Client: The target is a DUF952 domain-containing protein: MALIFHLTYKDAWEAAKPTGEYAAPSLVEEGFIHCSKDIPQLLKVSARLYPGDANLLVLDVDLDKLNSPIKEEPSRSGEIYPHIYGMLNADAVVRERVLKVDADGQHFLEV

The starting nanobody is: DVQLVESGGGLVQPGGSLRLSCAASESIFNIVRLAWYRQGPGEQRELVAVILTNGLLYYADSVKGRFTISRDNAKNMVYLLMSNLRPEDTAVYYCNRSIRAPWGQGTQVTVSS

Predicted starting complex, target first:
């Protein structure tokens, strides 16, 4: 199973789940949903954009179940990130994990 | 890549109306998100309106109730109907599917008495 990872707020995802699809704010604002190729890449994003934020979820997105196309595109640093060009259908999300915050304010996922 | 060409701009008096058009070079049927942006003199480009295939619409607060985005998949067109125009709506207007896609020339809207 090929996975990519999406960082979202718990409340936003819980509101979207019953509708069957999720339009992250970046889909509206930029035209695509930001994802990460792996957990190390996701943790760089979480540290940069959401330092110390305890209200985040990591969504495991199964590429075989995703209805929308993916483009792999460079960030400003040149690192390649997967972007979803459309809605994230809820049944493509195969796992949800709380992104924890340690005593030093660093994000981590429990084993 | 789909190319999008803006048209329909012009000079209009305050309180007037104008409809902008965005012609696509290919079918837009499968394009999930289409948007209008604008850039005023000396300003950064800002998002104005968005239409998604699932029927969701977004409008910037400054244009809510005055502007309407629509799409006609059969004609491969996106529209922005602007009503009750104000001088602060003066800008070059662009349509695009994402900020990573190439920007067109835009269409100038000038609201002046």
């Amino acid at each position: 199973m090929a996975l990519i990872f999406h960082l979202t707020y718990k409340d936003a995802w819980e509101a979207a789940k019953p509708t069957g699809e999720y339009a992250a704010p970046s889909l509206v604002e930029e035209g695509f949903i930001h994802c990460s190729k792996d957990i190390p890449q996701l943790l760089k994003v979480s540290a940069r954009l959401y330092p110390g934020d305890a209200n985040l979820l990591v969504l495991d997105v199964d590429l075989d179940k995703l209805n929308s196309p993916i483009k792999e595109e460079p960030s400003r640093s040149g690192e390649i990130y997967p972007h979803i060009y459309g809605m994230l259908n809820a049944d493509a999300v195969v796992r949800e994990r709380v992104l924890k915050v340690d005593a030093d304010g660093q994000h981590f996922l429990e084993v | 890549d789909v190319q999008l060409v803006e048209s329909g701009g012009g000079l209009v008096q305050p309180g007037g109306s104008l409809r902008l058009s965005c012609a696509a070079s290919e079918s837009i049927f499968n394009i999930v998100r289409l948007a209008w942006y604008r850039q005023g003199p000396g300003e950064q480009r800002e998002l104005v309106a968005v239409i998604l295939t699932n029927g969701l619409l977004y409008y910037a607060d400054s244009v809510k109730g005055r502007f309407t985005i629509s799409r006609d998949n059969a004609k491969n067109m996106v529209y922005l109907l602007m009503s009750n125009l104000r001088p602060e709506d003066t800008a070059v207007y662009y349509c695009n599917r994402s900020i990573r896609a190439p920007w067109g020339q835009g269409t100038q809207v000038t609201v002046s008495s």

Consultant: All structures and outcomes here are predicted rather than measured, and real binding may differ.

Client: The first candidate is L52Y/N54Y in CDR2, numbering sequentially along the chain. Both original residues touch target M87, and N54 hydrogen-bonds to target E21. What happens?

Consultant: The calculation strongly disfavors it and finds no reliable binding pose. Two aromatic rings may crowd this patch, though neither can be blamed alone.

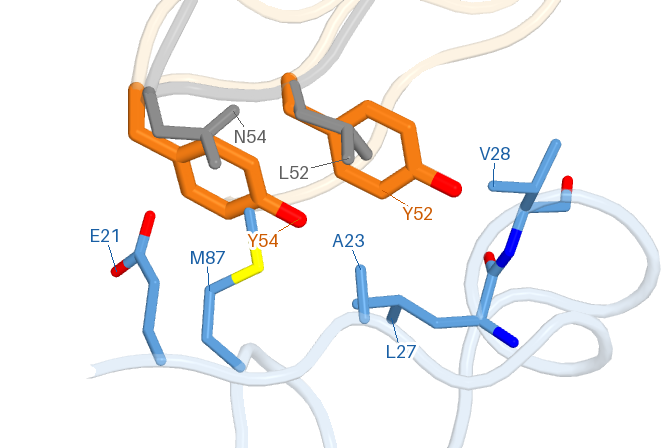
L52Y/N54Y is overlaid on the parent's pose near target E21 and M87, with old side chains gray, new ones orange and target residues blue. The close-ups each come from a single predicted structure, whose polar contacts are dashed; a bond that most other predictions lack is treated as absent in the text.

Client: What about L52H/Y58D? In CDR2, L52 rests against target M87 and Y58 against target V28.

Consultant: It is heavily disfavored, and the nanobody's placement becomes uncertain. Polar replacements probably cover these two nonpolar target side chains poorly.

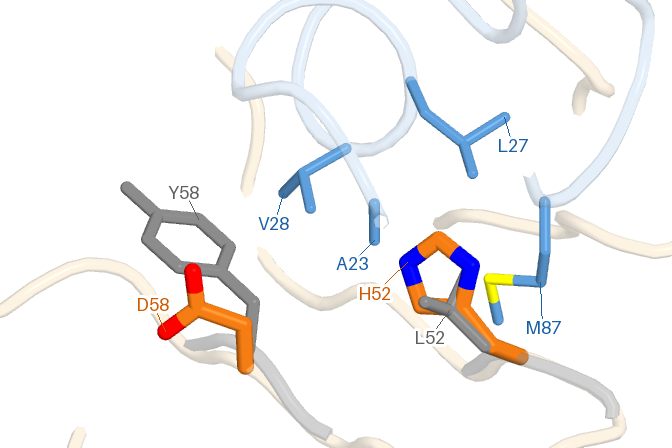
L52H/Y58D is overlaid on the parent's pose near target V28 and M87.

Client: And R33N/V50P? R33 in CDR1 hydrogen-bonds to the backbone of target L27, V28 and E29, while V50 in CDR2 touches V28.

Consultant: This pair is disfavored by a wide margin, with no dependable pose. Asparagine is probably too short to replace arginine's bonds, and proline may distort the binder's strand.

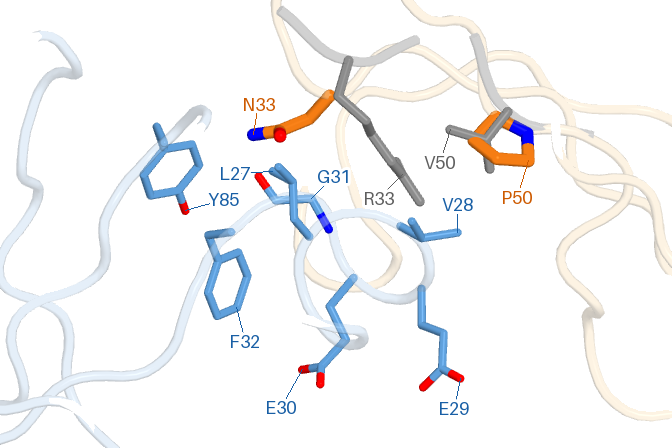
R33N/V50P is overlaid on the parent's pose beside target L27 through F32.

Client: How does R33L/V50Q fare, replacing the same backbone-binding arginine and the valine against target V28?

Consultant: It too is strongly disfavored, and no clear docking emerges. Leucine's side chain cannot donate hydrogen bonds, and glutamine brings a polar group to a nonpolar contact. Either could be responsible.

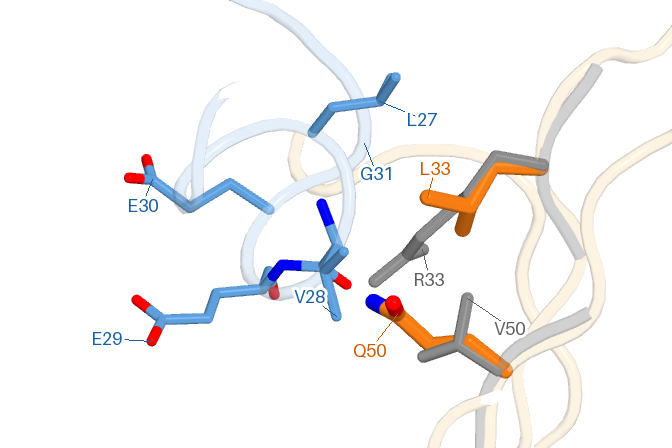
R33L/V50Q is overlaid on the parent's pose beside target L27 through G31.

Client: What if L52G alone removes the side chain touching target M87?

Consultant: The calculation disfavors that sharply and cannot settle on a pose. Leucine's nonpolar bulk appears important, although glycine could also make CDR2 too flexible.

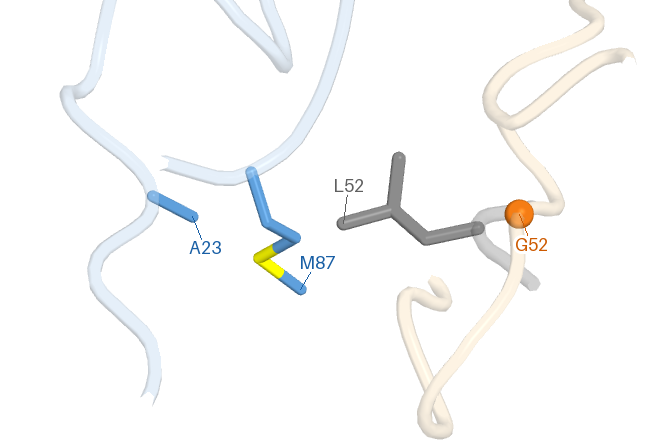
L52G is shown near target A23 and M87.

Client: N54R replaces the asparagine that bonds to target E21 and touches M87. How does it compare?

Consultant: It is disfavored. R54 forms a salt bridge with target E21 but gives up the M87 contact. A compact amide serving both neighbors seems to suit this spot better than a long, charged side chain.

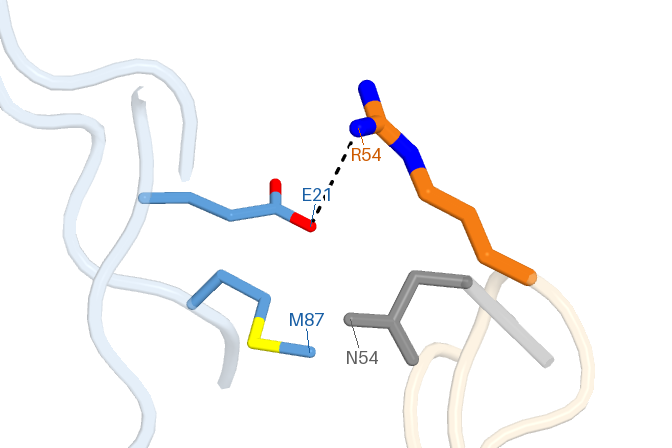
N54R is shown with target E21 and M87.

Client: Consider Y58G/S98D. Y58 lies against target V28, and S98 in CDR3 against target G31.

Consultant: That candidate is heavily disfavored and has no trustworthy pose. Glycine removes the ring covering V28, while aspartate may be repelled by target E30. Their effects cannot be separated.

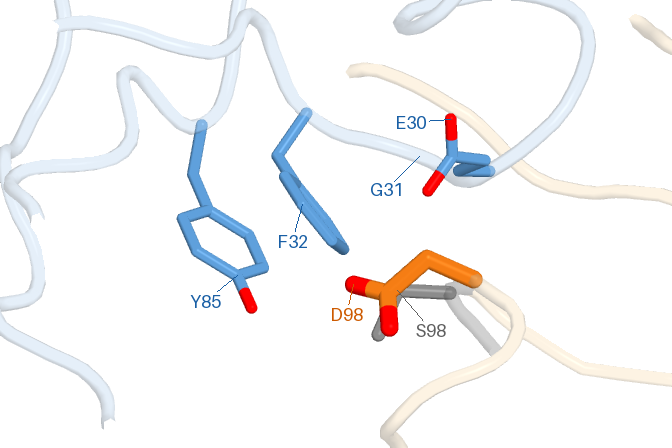
S98D is overlaid on the parent's pose near target E30, G31 and Y85.

Client: What about V50I/L52R, where valine touches target V28 and leucine touches target M87?

Consultant: The calculation strongly disfavors it, leaving the binding mode unresolved. Isoleucine may be slightly too large, or arginine's charge may suit the nonpolar patch poorly.

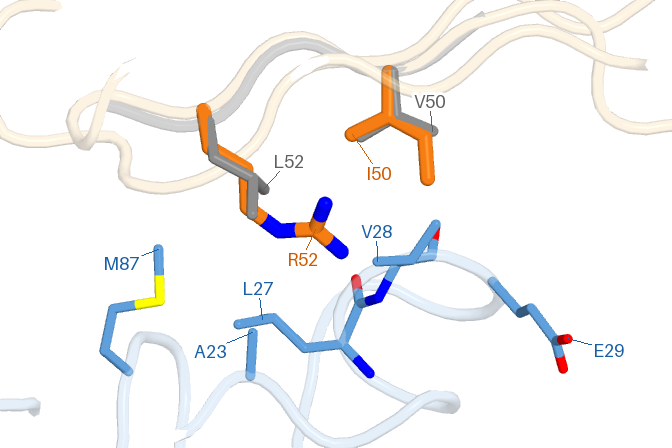
V50I/L52R is overlaid on the parent's pose near target L27, V28 and M87.

Client: And V50D by itself, at that contact with target V28?

Consultant: It is greatly disfavored, with no reliable placement. Pressing a carboxylate against valine probably strips away its water without supplying a polar partner.

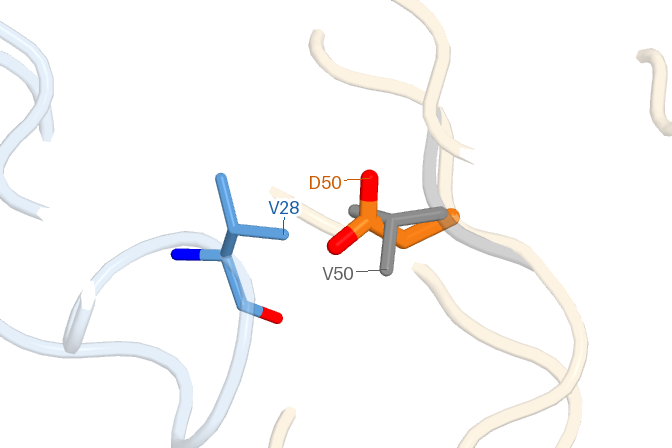
V50D is overlaid on the parent's pose beside target V28.

Client: I99T/R100K changes CDR3. I99 makes a backbone-to-backbone hydrogen bond with target E30 and touches E30 and F32. R100 touches target F32, forms a salt bridge with E73 and bonds to the P74 backbone.

Consultant: The calculation favors this pair, so it becomes the parent. T99 keeps the E30 interactions but loses F32. K100 still touches F32 and E73 and bonds to P74, without the salt bridge. These contacts do not explain the gain, and neither substitution can take sole credit.

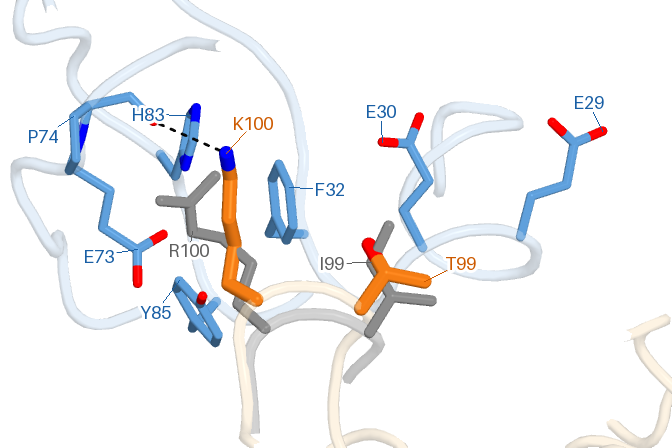
I99T/R100K is shown with target E30, F32, E73 and P74.

Client: On that parent, what does V50R do to the contact with target V28?

Consultant: It is strongly disfavored, and no convincing pose remains. With both aspartate and arginine faring badly, this position seems to need a small, uncharged side chain.

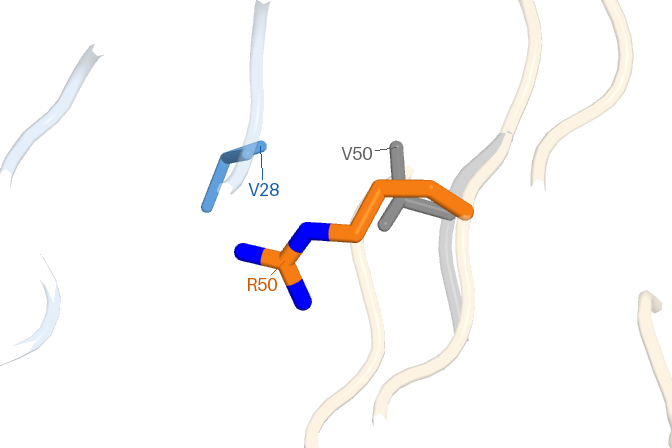
V50R is overlaid on the parent's pose beside target V28.

Client: How about V32A/T99I? V32 in CDR1 sits against target G86 and M87, and T99 engages target E30.

Consultant: The calculation is essentially indifferent, so the parent stays. A32 only grazes target Y85 and G86, while I99 keeps the backbone bond and regains target F32. Both substitutions may be mild, or their effects may cancel.

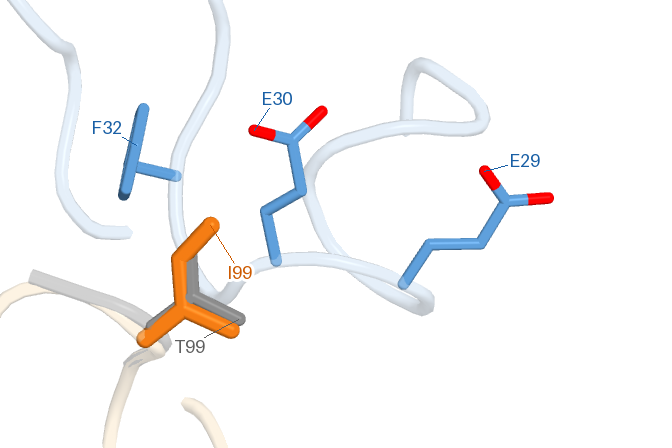
T99I is shown with target E29, E30 and F32.

Client: What about R33L alone? The arginine bonds to the backbone of target L27 through E29 and touches L27 and G31.

Consultant: It is disfavored by a large margin and yields no dependable pose. With binder V50 intact this time, losing arginine's hydrogen bonds is the likely cause. Exposed carbonyls at the end of a helix generally suit a positively charged donor.

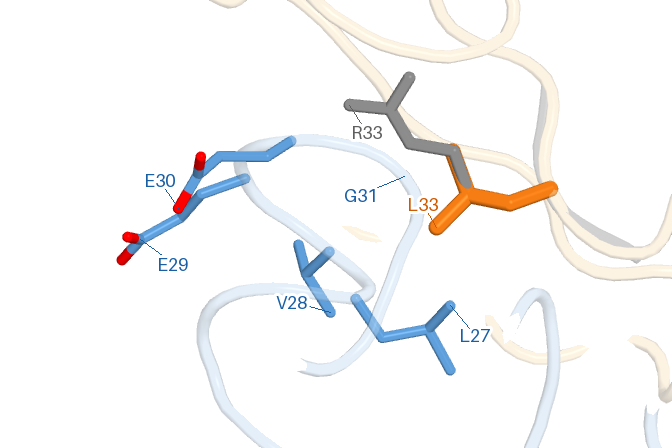
R33L is overlaid on the parent's pose beside target L27 through G31.

Client: R97Y replaces a CDR3 arginine lying close to target K71. What is the result?

Consultant: It is favored and is carried forward in the parent. Y97 only brushes target E30, G31, K71 and Y85. Elsewhere, binder R33 gains contact with target E30, and binder S98 loses target G31. Because the tyrosine's contacts are so light, relief of repulsion between two positive charges is a plausible explanation.

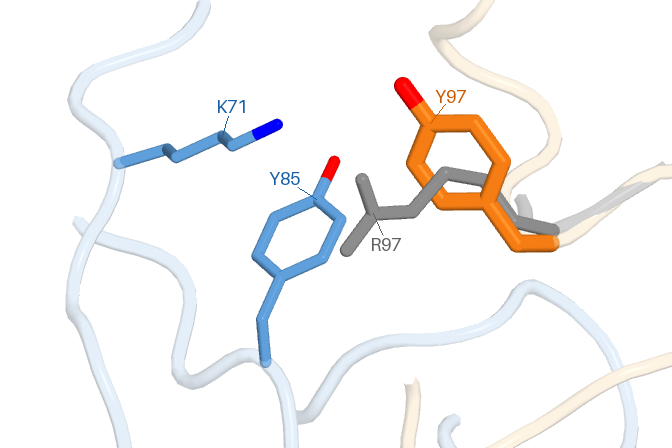
R97Y is shown with target K71 and Y85.

Client: And R33H? The arginine still has its backbone bonds and now touches target L27, E30 and G31.

Consultant: The calculation disfavors it. H33 bonds to the backbone of target L27 and V28 and touches V28 and G31, but the E29 bond disappears. Binder L52 also loses its current contact with target L27. Histidine seems a partial substitute, able to donate hydrogen bonds but lacking arginine's reach.

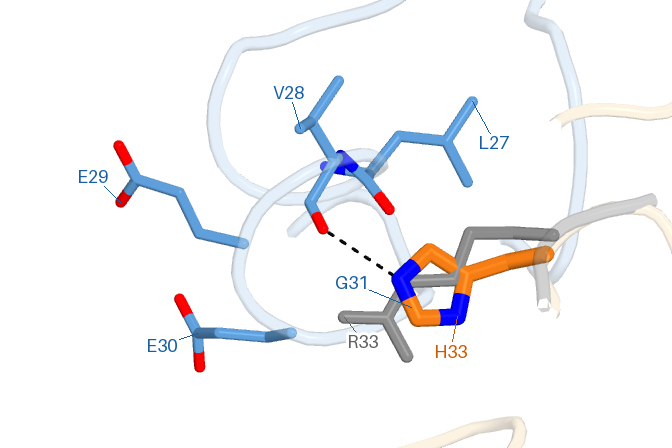
R33H is shown beside target L27 through G31.

Client: What about L52S/N54V? In this parent, L52 rests on target L27, while N54 bonds to target E21 and touches M87.

Consultant: That pair is strongly disfavored. S52 makes no consistent contact, and V54 keeps M87 but loses the E21 bond. Binder V32 also loses target M87, R33 loses target E30, and T99 loses one hydrogen bond to the E30 backbone. These wider losses suggest that CDR2 helps seat the other loops.

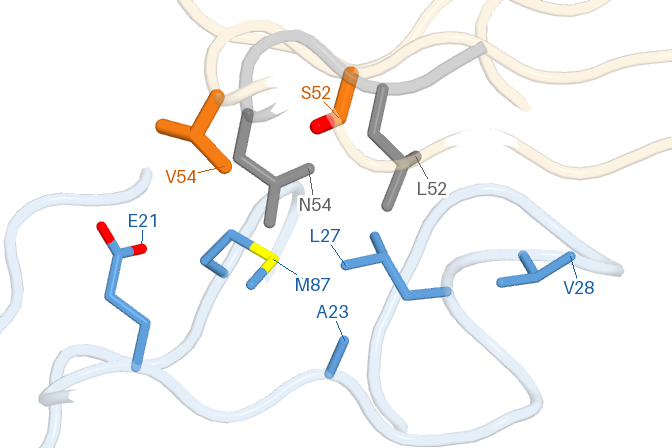
L52S/N54V is shown with target E21, L27 and M87.

Client: Which design comes out best overall?

Consultant: The one carrying R97Y/I99T/R100K, which is strongly favored over the start and has a confidently predicted interface: DVQLVESGGGLVQPGGSLRLSCAASESIFNIVRLAWYRQGPGEQRELVAVILTNGLLYYADSVKGRFTISRDNAKNMVYLLMSNLRPEDTAVYYCNYSTKAPWGQGTQVTVSS

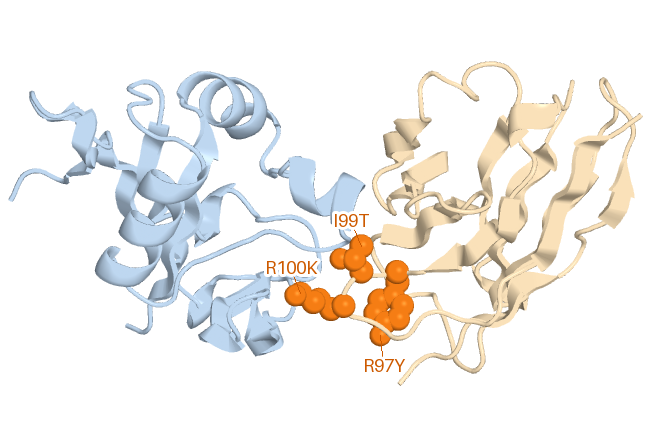
The final complex shows the target in pale blue and the binder in pale orange, with substituted side chains as orange spheres.

Client: So what does this target want from a binder?

Consultant: The predictions favor a grip on the target's helical stretch from L27 to E30. Binder R33 supplies a long hydrogen-bond donor for its backbone, which neither leucine nor histidine matches. Binder V50 and Y58 cover target V28, and L52 offers nonpolar bulk to target L27. In the framework, Y37 bonds to the target's E29 backbone and L47 touches V28, though neither is varied.

Around that core, the predictions favor a compact polar N54 between target E21 and M87, and tyrosine over arginine at binder position 97, near target K71. T99 and K100 are favored as a pair, bonding to the backbones of target E30 and P74, though position 99 may also tolerate isoleucine. They argue against charge at binder position 50, stripping the side chain from 52, and giving up hydrogen-bond donors at 33.